Side-chain replacements in a nanobody against a DUF5675 domain-containing protein

Target, a DUF5675 domain-containing protein: MDLRVKRLEFSDDSTIGELSVDGEFECYTLEDKVRPVKIKGKTAIFAGQYEVVINFSQRFQKTLPLLLNVPSFEGVRIHPGNISANTEGCILVGDTKGVNFIGQSRVAFDRLFQKMKAAAETQKIFIEIE

Starting nanobody (the binder), numbered sequentially along the chain: QVQLVESGGGSVQAGGSLRLSCVASGDIKGILTLGWFRQAPGKEREGVAALSTFLDKTYYADSVKGRFTVSLDNAKNTVYLQMNSLKPEDTALYYCAAGIVLTLGQLRPENYNYWGQGTQVTVSA

The two are predicted to dock like this:
Amino acid sequence: MDLRVKRLEFSDDSTIGELSVDGEFECYTLEDKVRPVKIKGKTAIFAGQYEVVINFSQRFQKTLPLLLNVPSFEGVRIHPGNISANTEGCILVGDTKGVNFIGQSRVAFDRLFQKMKAAAETQKIFIEIE
Amino acid sequence: QVQLVESGGGSVQAGGSLRLSCVASGDIKGILTLGWFRQAPGKEREGVAALSTFLDKTYYADSVKGRFTVSLDNAKNTVYLQMNSLKPEDTALYYCAAGIVLTLGQLRPENYNYWGQGTQVTVSA
């Protein structure tokens, strides 16, 4: 399974993009601001390809997707949320977008997560951040 | 850390039944899959049956389908392997295993992170 995040809207607060699953549009994304120098809790991850696994998060007390080997970041996950304050380097997903905002985040996440759970039984999952 | 303790092994005549138990303790909240594996002398460890509590699915090796049933008692953190219509070729050391990462191949031993010590099952002709 190949996830792809295309970053499209860059602001002083957040980065909004589009997520595709195997080449087909799935939902919008929201990340922290893209910066040349990391500011803890306020910076998007570097562009690149990452393997994604599903395991339990002690921080969130939930089983979530986890990006592996993200430079300078720990515990980068895909999860529900609406604004950059919800992120700390994670990737938020939603079915609607606004200014520095994504909505219907639980619905978008649950749909994506069901696809990811099914795929993880038979194949590896990768995410490309562009 | 996860600890796994198997019990219920023994000797039985062909056509008989046994029920194996495995009690999980420690950091069990992250367990996504519980599996039963076996190893006969001179052979590689092979997957027998698995239960994903996360996906709510069970998995069986073709050699045991219809004879073995895996189940879970959440209240006791105990996974069971009910083994019916036992055959001499089922003779092996049986292991309980726990997986904490969801990945491909629920009957593949390399996908499991924690292992019990094993319990011997011997089926005489």
């Amino acid at each position: 399974m190949d996830l792809r995040v295309k970053r499209l809207e860059f602001s002083d607060d957040s980065t909004i993009g589009e997520l595709s699953v195997d080449g087909e549009f799935e939902c919008y994304t929201l990340e922290d601001k893209v910066r040349p120098v990391k500011i803890k809790g306020k910076t998007a991850i570097f562009a690149g390809q990452y393997e994604v696994v599903i395991n339990f998060s002690q921080r969130f007390q939930k089983t979530l997707p986890l990006l592996l080997n993200v430079p300078s970041f720990e515990g980068v996950r895909i999860h529900p949320g609406n604004i950059s304050a919800n992120t700390e380097g994670c990737i938020l997903v939603g079915d609607t977008k606004g200014v520095n905002f994504i909505g219907q985040s639980r619905v978008a996440f649950d749909r994506l997560f069901q696809k990811m759970k099914a795929a993880a039984e038979t194949q590896k999952i990768f995410i490309e951040i562009e | 850390q996860v600890q796994l303790v198997e019990s219920g092994g023994g000797s039985v005549q062909a056509g008989g039944s046994l029920r194996l138990s495995c009690v999980a303790s420690g950091d069990i909240k992250g367990i996504l899959t519980l599996g039963w594996f076996r190893q006969a002398p001179g052979k590689e460890r092979e997957g027998v049956a698995a239960l994903s509590t996360f996906l709510d699915k069970t998995y069986y090796a073709d050699s045991v389908k219809g004879r073995f049933t895996v189940s879970l008692d959440n209240a006791k953190n105990t996974v069971y392997l009910q083994m019916n219509s036992l055959k001499p070729e089922d003779t092996a050391l049986y292991y309980c295993a726990a997986g904490i990462v969801l990945t491909l191949g629920q009957l593949r031993p390399e996908n499991y992170n924690y292992w019990g010590q094993g319990t011997q099952v011997t089926v005489s002709a």

All structures and binding effects described here are computed, not measured.

Round 1. Next to the parent, which here is the starting design, the Phe54Met variant is predicted to bind about equally well. In CDR2, the binder's Phe54 rests against target Ile54, Thr63, Phe113 and Lys117. Methionine keeps only the contacts with Thr63 and Lys117, which suggests that the aromatic ring is dispensable. The parent is retained.

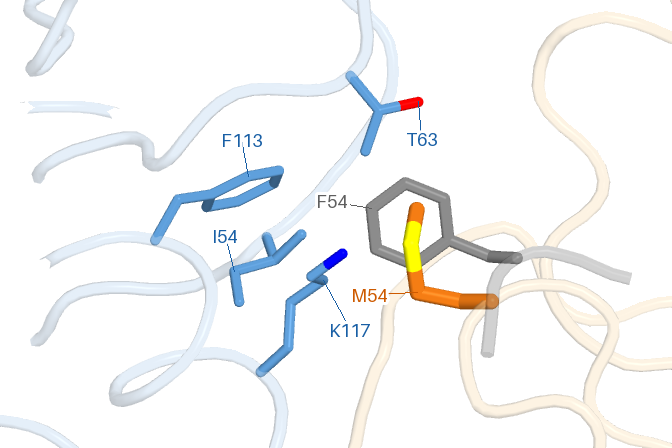
Phe54Met near target Ile54, Thr63, Phe113 and Lys117, with the old side chain in gray, the new one in orange and target residues in blue. The close-ups each come from a single predicted structure, whose polar contacts are dashed; the text goes by what most predictions agree on, which may be fewer bonds.

Round 2. Lys57Ile + Ile100Ser leaves the nanobody a far weaker binder in the prediction, with no reliable bound structure. In the parent, Lys57 of CDR2 forms a salt bridge with target Glu121, while Ile100 of CDR3 only grazes target Ile54 and Asn55. Isoleucine cannot make the salt bridge, and serine removes hydrophobic bulk that may support CDR3. Either could be responsible, and neither is kept.

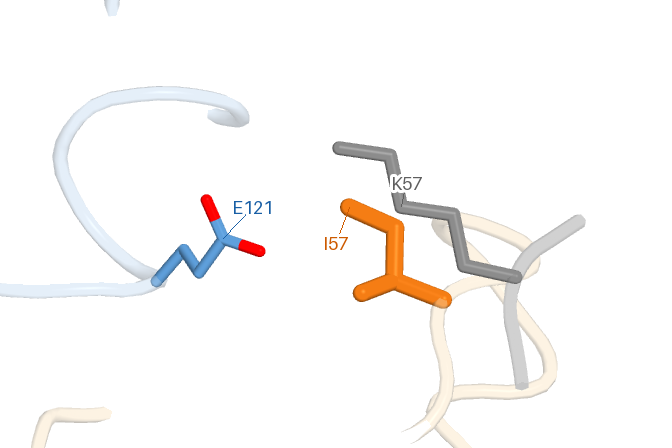
Lys57Ile beside target Glu121.

Round 3. Leu102Arg merits a look because it severely impairs predicted binding. The binder's Leu102, in CDR3, makes a backbone-to-backbone hydrogen bond with target Ile54 and lays its side chain against Ile54 and Ala120, between a strand and a helix. The variant cannot be placed with confidence. A long, charged side chain probably suits this nonpolar spot poorly, especially with target Lys117 nearby. Leu102 stays.

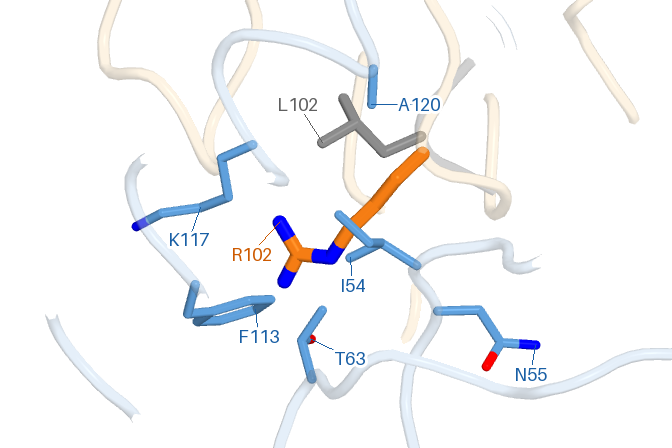
Leu102Arg laid onto the parent's pose, among target Ile54, Asn55, Thr63, Lys117 and Ala120.

Round 4. Leu32Asn + Leu102Asp greatly weakens predicted binding and yields no dependable model of the complex. The binder loses both Leu32 of CDR1, which touches target Thr63, and Leu102, with its contacts to target Ile54 and Ala120. Burying polar or charged groups in their place is likely to be costly, although the effects cannot be separated. The pair is dropped.

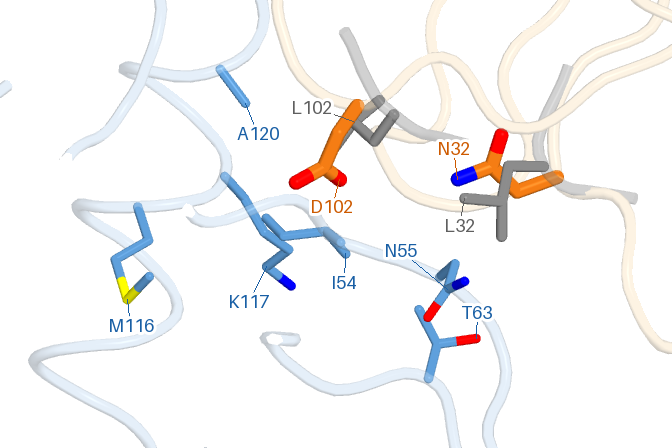
Leu32Asn + Leu102Asp laid onto the parent's pose, near target Ile54, Thr63, Lys117 and Ala120.

Round 5. Gly105Lys renders the binder far less potent in the prediction. Gly105 of CDR3 makes only marginal contact with target Glu121. Lysine might in principle pair with that glutamate, but no trustworthy bound arrangement emerges. The old contact does not explain the loss; the loop may need glycine's small size or backbone freedom. The parent is unchanged.

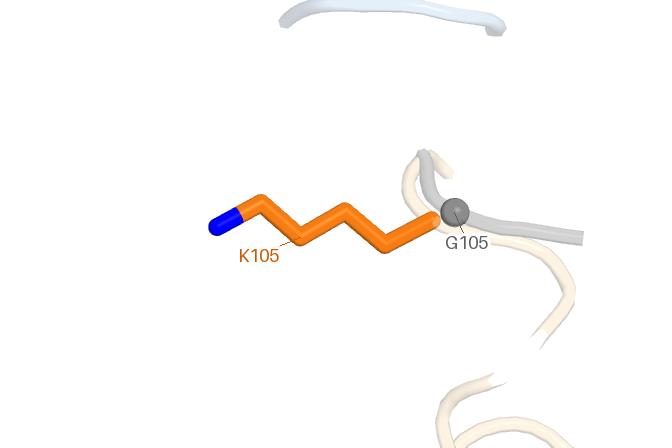
Gly105Lys, with no target residue close enough to be drawn.

Round 6. Compared with the parent, the Leu55His variant is expected to bind less well. Leu55 of CDR2 lies against Lys117 and Glu121 on the target helix, whose side chains offer nonpolar stems beneath their charged tips. A polar ring may cover those stems less well than leucine, though the variant's placement is too uncertain to confirm this. Leu55 is retained.

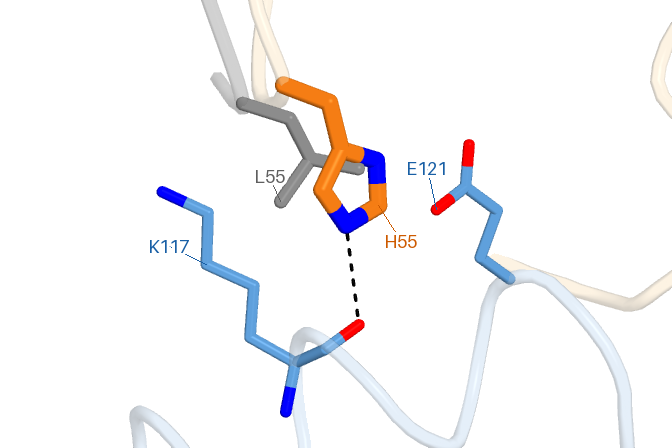
Leu55His beside target Lys117 and Glu121.

Round 7. Gly30Ala + Leu104Ala leaves the nanobody a stronger binder in the prediction. In CDR1, Gly30 only brushes target Phe56, whereas alanine sits against it. In CDR3, Ala104 preserves leucine's backbone-to-backbone hydrogen bond with target Ala120 and its contact with Thr122, but no longer reaches Gln123. The gain could come from the added methyl group, the trimmed side chain or both. This variant becomes the parent.

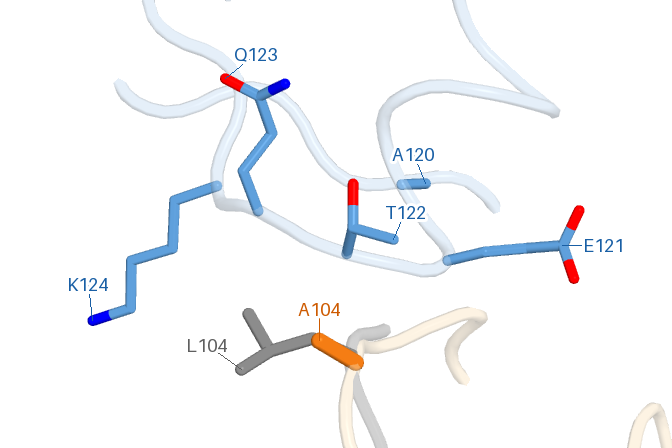
Leu104Ala beside target Ala120, Glu121, Thr122 and Gln123.

Round 8. Leu102Phe is of interest because it improves predicted binding. The backbone hydrogen bond to target Ile54 persists, while the side-chain contacts move from target Ile54, Lys117 and Ala120 to Ala120 and Glu121. Elsewhere in the binder, Phe54 gains contact with target Ile54, Tyr59 settles against target Glu121, and Gln106 forms a hydrogen bond to that glutamate's backbone. The larger, still nonpolar side chain appears to seat the loops better against the helix. Phe102 is carried forward.

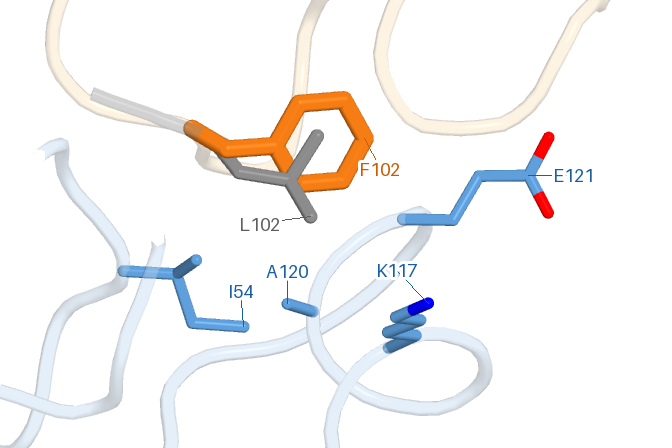
Leu102Phe among target Ile54, Lys117, Ala120 and Glu121.

Round 9. Leu55Phe + Tyr59Arg sharply weakens predicted binding, and no credible bound structure results. In the parent, both CDR2 residues touch target Glu121, and Tyr59 also hydrogen-bonds to it. Phenylalanine may be too bulky at position 55, and arginine, despite its complementary charge, may not reproduce tyrosine's fit. The loss cannot be assigned to either alone, and both are discarded.

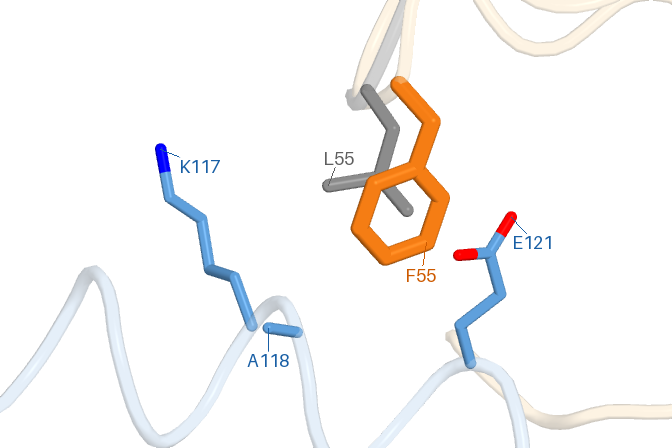
Leu55Phe near target Lys117, Ala118 and Glu121.

Round 10. Leu55His, now in the parent carrying Ala30, Phe102 and Ala104, again renders the binder less potent in the prediction. Leucine here touches target Glu121. Histidine touches both Lys117 and Glu121 and hydrogen-bonds to the Lys117 backbone, and the binder's Phe54 gains a backbone hydrogen bond with Lys117. These added contacts do not explain the decline, but they may fail to repay the cost of removing water from a polar ring. Leu55 stays.

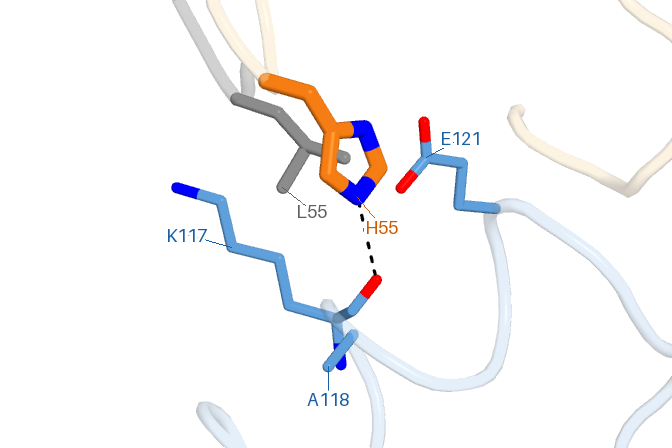
Leu55His near target Lys117, Ala118 and Glu121.

Round 11. Next to the parent, the Ile100Val variant is predicted to bind about as well. Either side chain at this CDR3 position only skims target Ile54, Asn55 and Phe56. Valine keeps the branched, nonpolar character, and the missing carbon seems to matter little. The parent keeps Ile100.

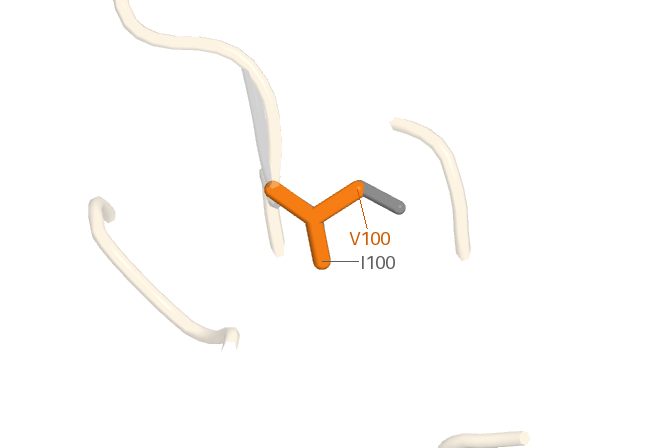
Ile100Val, with no target residue near enough to be shown.

Round 12. Tyr59Trp makes the nanobody a weaker binder in the prediction. The binder's Tyr59 both leans on target Glu121 and hydrogen-bonds to it, whereas tryptophan hardly reaches that residue. An aromatic ring alone is apparently insufficient, and the position of tyrosine's hydroxyl group probably matters. The replacement is not adopted.

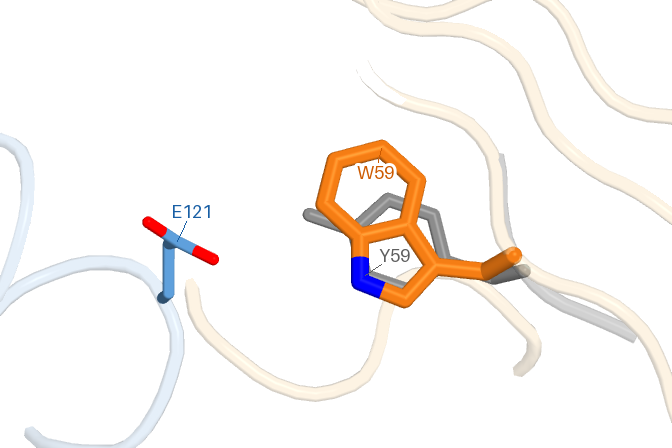
Tyr59Trp beside target Glu121.

Round 13. Val101Arg deserves attention because it greatly impairs predicted binding. Both valine and arginine at this CDR3 position contact Val53 on the target strand, so the contacts alone do not account for the loss. A plausible cause is that a compact hydrophobic pairing gives way to a long, charged side chain with no acidic partner. Val101 is retained.

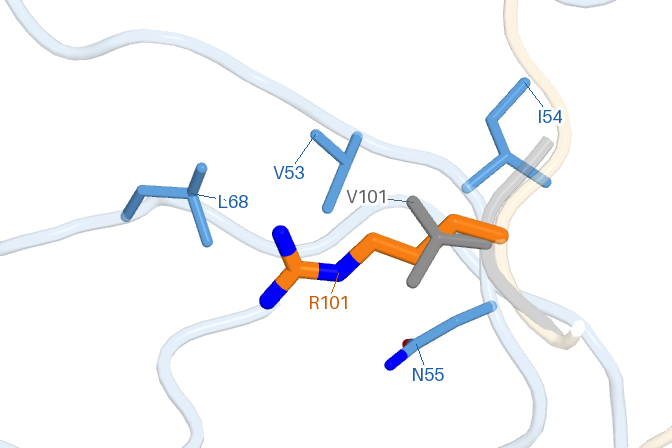
Val101Arg near target Val53, Ile54, Asn55 and Leu68.

Round 14. Gly105Thr weakens predicted binding. Threonine, like glycine, has only a glancing contact with target Glu121, and the neighboring binder residue Gln106 loses its hydrogen bond to the Glu121 backbone. Together with the lysine result in round 5, this suggests that a side chain here disturbs the shape of CDR3. Gly105 stays.

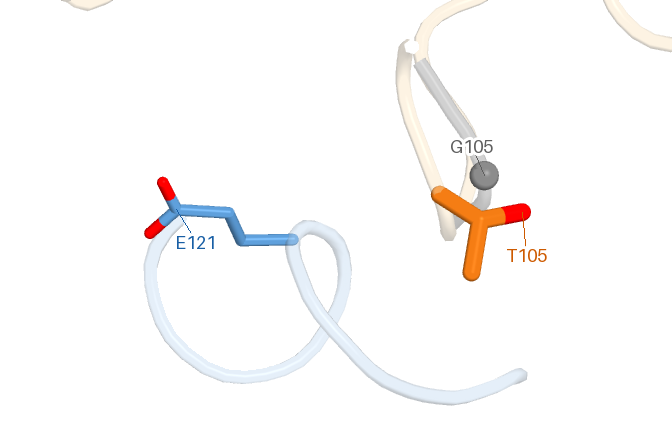
Gly105Thr near target Glu121.

Round 15. Ala104Val renders the binder neither clearly more nor less potent in the prediction. Valine keeps the backbone hydrogen bond with target Ala120 and the contact with Thr122, and also reaches Glu121 and Gln123. The binder's Gln106 again loses its bond to the Glu121 backbone. These changes may offset each other, or that bond may count for little. Ala104 remains in the parent.

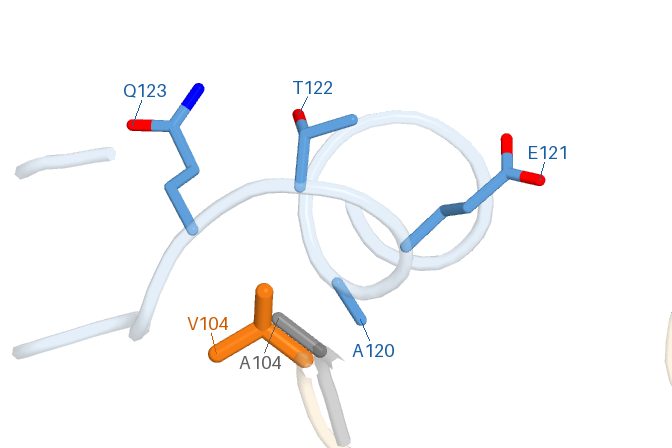
Ala104Val beside target Ala120, Glu121, Thr122 and Gln123.

Round 16. Relative to the parent, the Phe54Leu variant is predicted to bind better. Leucine retains the contact with target Lys117 but gives up those with Ile54, Thr63 and Phe113, while the binder's Leu32 gains contact with target Ile54. A compact side chain may let CDR1 settle closer to the strand. Simply removing the ring may not be enough, since methionine was neutral in round 1, albeit in a different parent. Leu54 is carried forward.

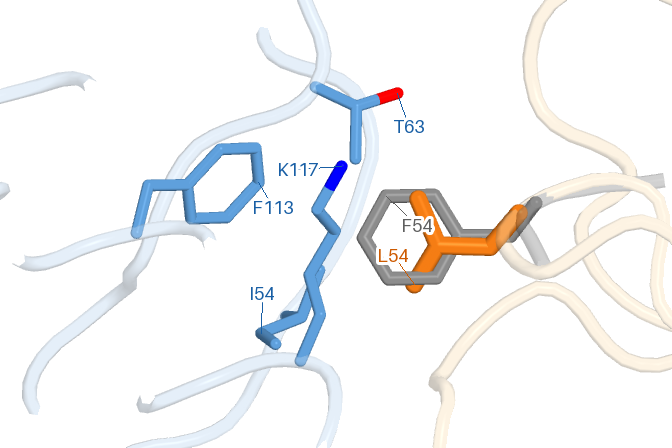
Phe54Leu near target Ile54, Thr63, Phe113 and Lys117.

Round 17. Leu55Tyr leaves the nanobody a far weaker binder in the prediction. Leucine in this parent lies against target Lys117 and Glu121. Tyrosine touches Lys117 and hydrogen-bonds to its backbone but loses Glu121, and the binder's Leu32 loses its contact with target Ile54. As with histidine, a new hydrogen bond brings no net benefit, and a ring appears to fit this site less well than leucine. The parent is retained.

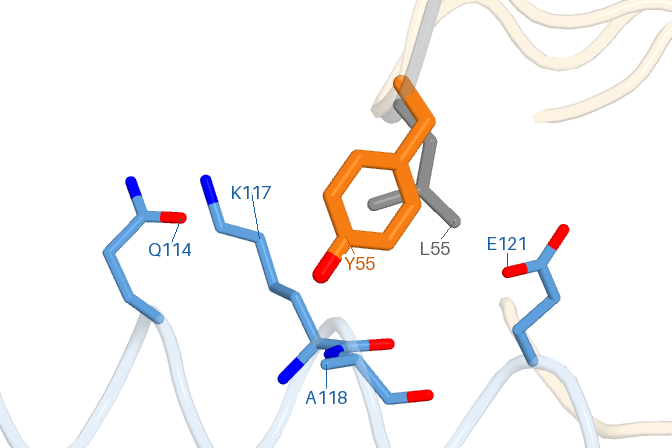
Leu55Tyr near target Gln114, Lys117, Ala118 and Glu121.

The best design overall is the round 16 variant, Gly30Ala + Phe54Leu + Leu102Phe + Leu104Ala. It is predicted to bind far better than the starting nanobody, and its interface is modelled with confidence.

Final sequence: QVQLVESGGGSVQAGGSLRLSCVASGDIKAILTLGWFRQAPGKEREGVAALSTLLDKTYYADSVKGRFTVSLDNAKNTVYLQMNSLKPEDTALYYCAAGIVFTAGQLRPENYNYWGQGTQVTVSA

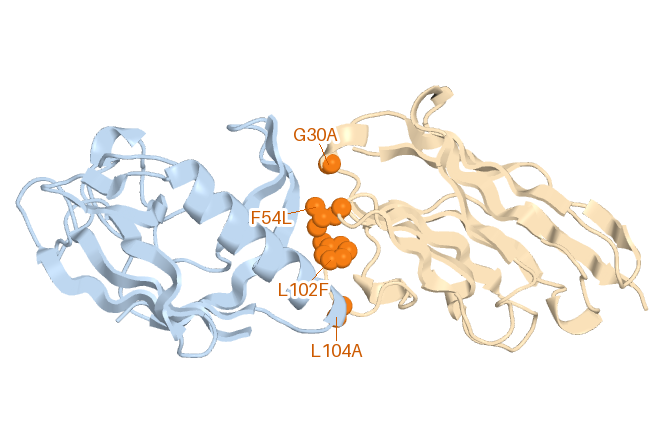
The final complex, with the target in pale blue, the binder in pale orange and the side chains that differ from the start as orange spheres.

The predictions favor a binder that bridges the target's strand at Val53 to Phe56 and its helix at Lys117 to Thr122. CDR3 spans them through backbone hydrogen bonds, from binder position 102 to target Ile54 and from position 104 to target Ala120. The preferred CDR3 side chains are a compact hydrophobe at 101 against target Val53, phenylalanine at 102 against the helix, and glycine at 105. Alanine and valine serve about equally at 104, as do isoleucine and valine at 100.

In CDR2, the predictions favor leucine at both 54 and 55 against the target helix, and tyrosine at 59 to hydrogen-bond with target Glu121. Lys57 forms a salt bridge with the same glutamate, although its value is not tested alone. In CDR1 of the final model, Leu32 covers target Ile54 and Thr63, Lys29 lies against target Phe56 and bonds to Gln61, and Asp27 bonds to target Gln58. None of these CDR1 positions is varied singly, and the benefit of Ala30 is not separated from that of Ala104.

The predictions disfavor charge at binder positions 101 and 102, rings at 55, tryptophan at 59 and added bulk at 105. Extra contacts or hydrogen bonds do not by themselves improve predicted binding to this target, which appears to reward well-fitted nonpolar side chains alongside the existing polar bonds to Glu121.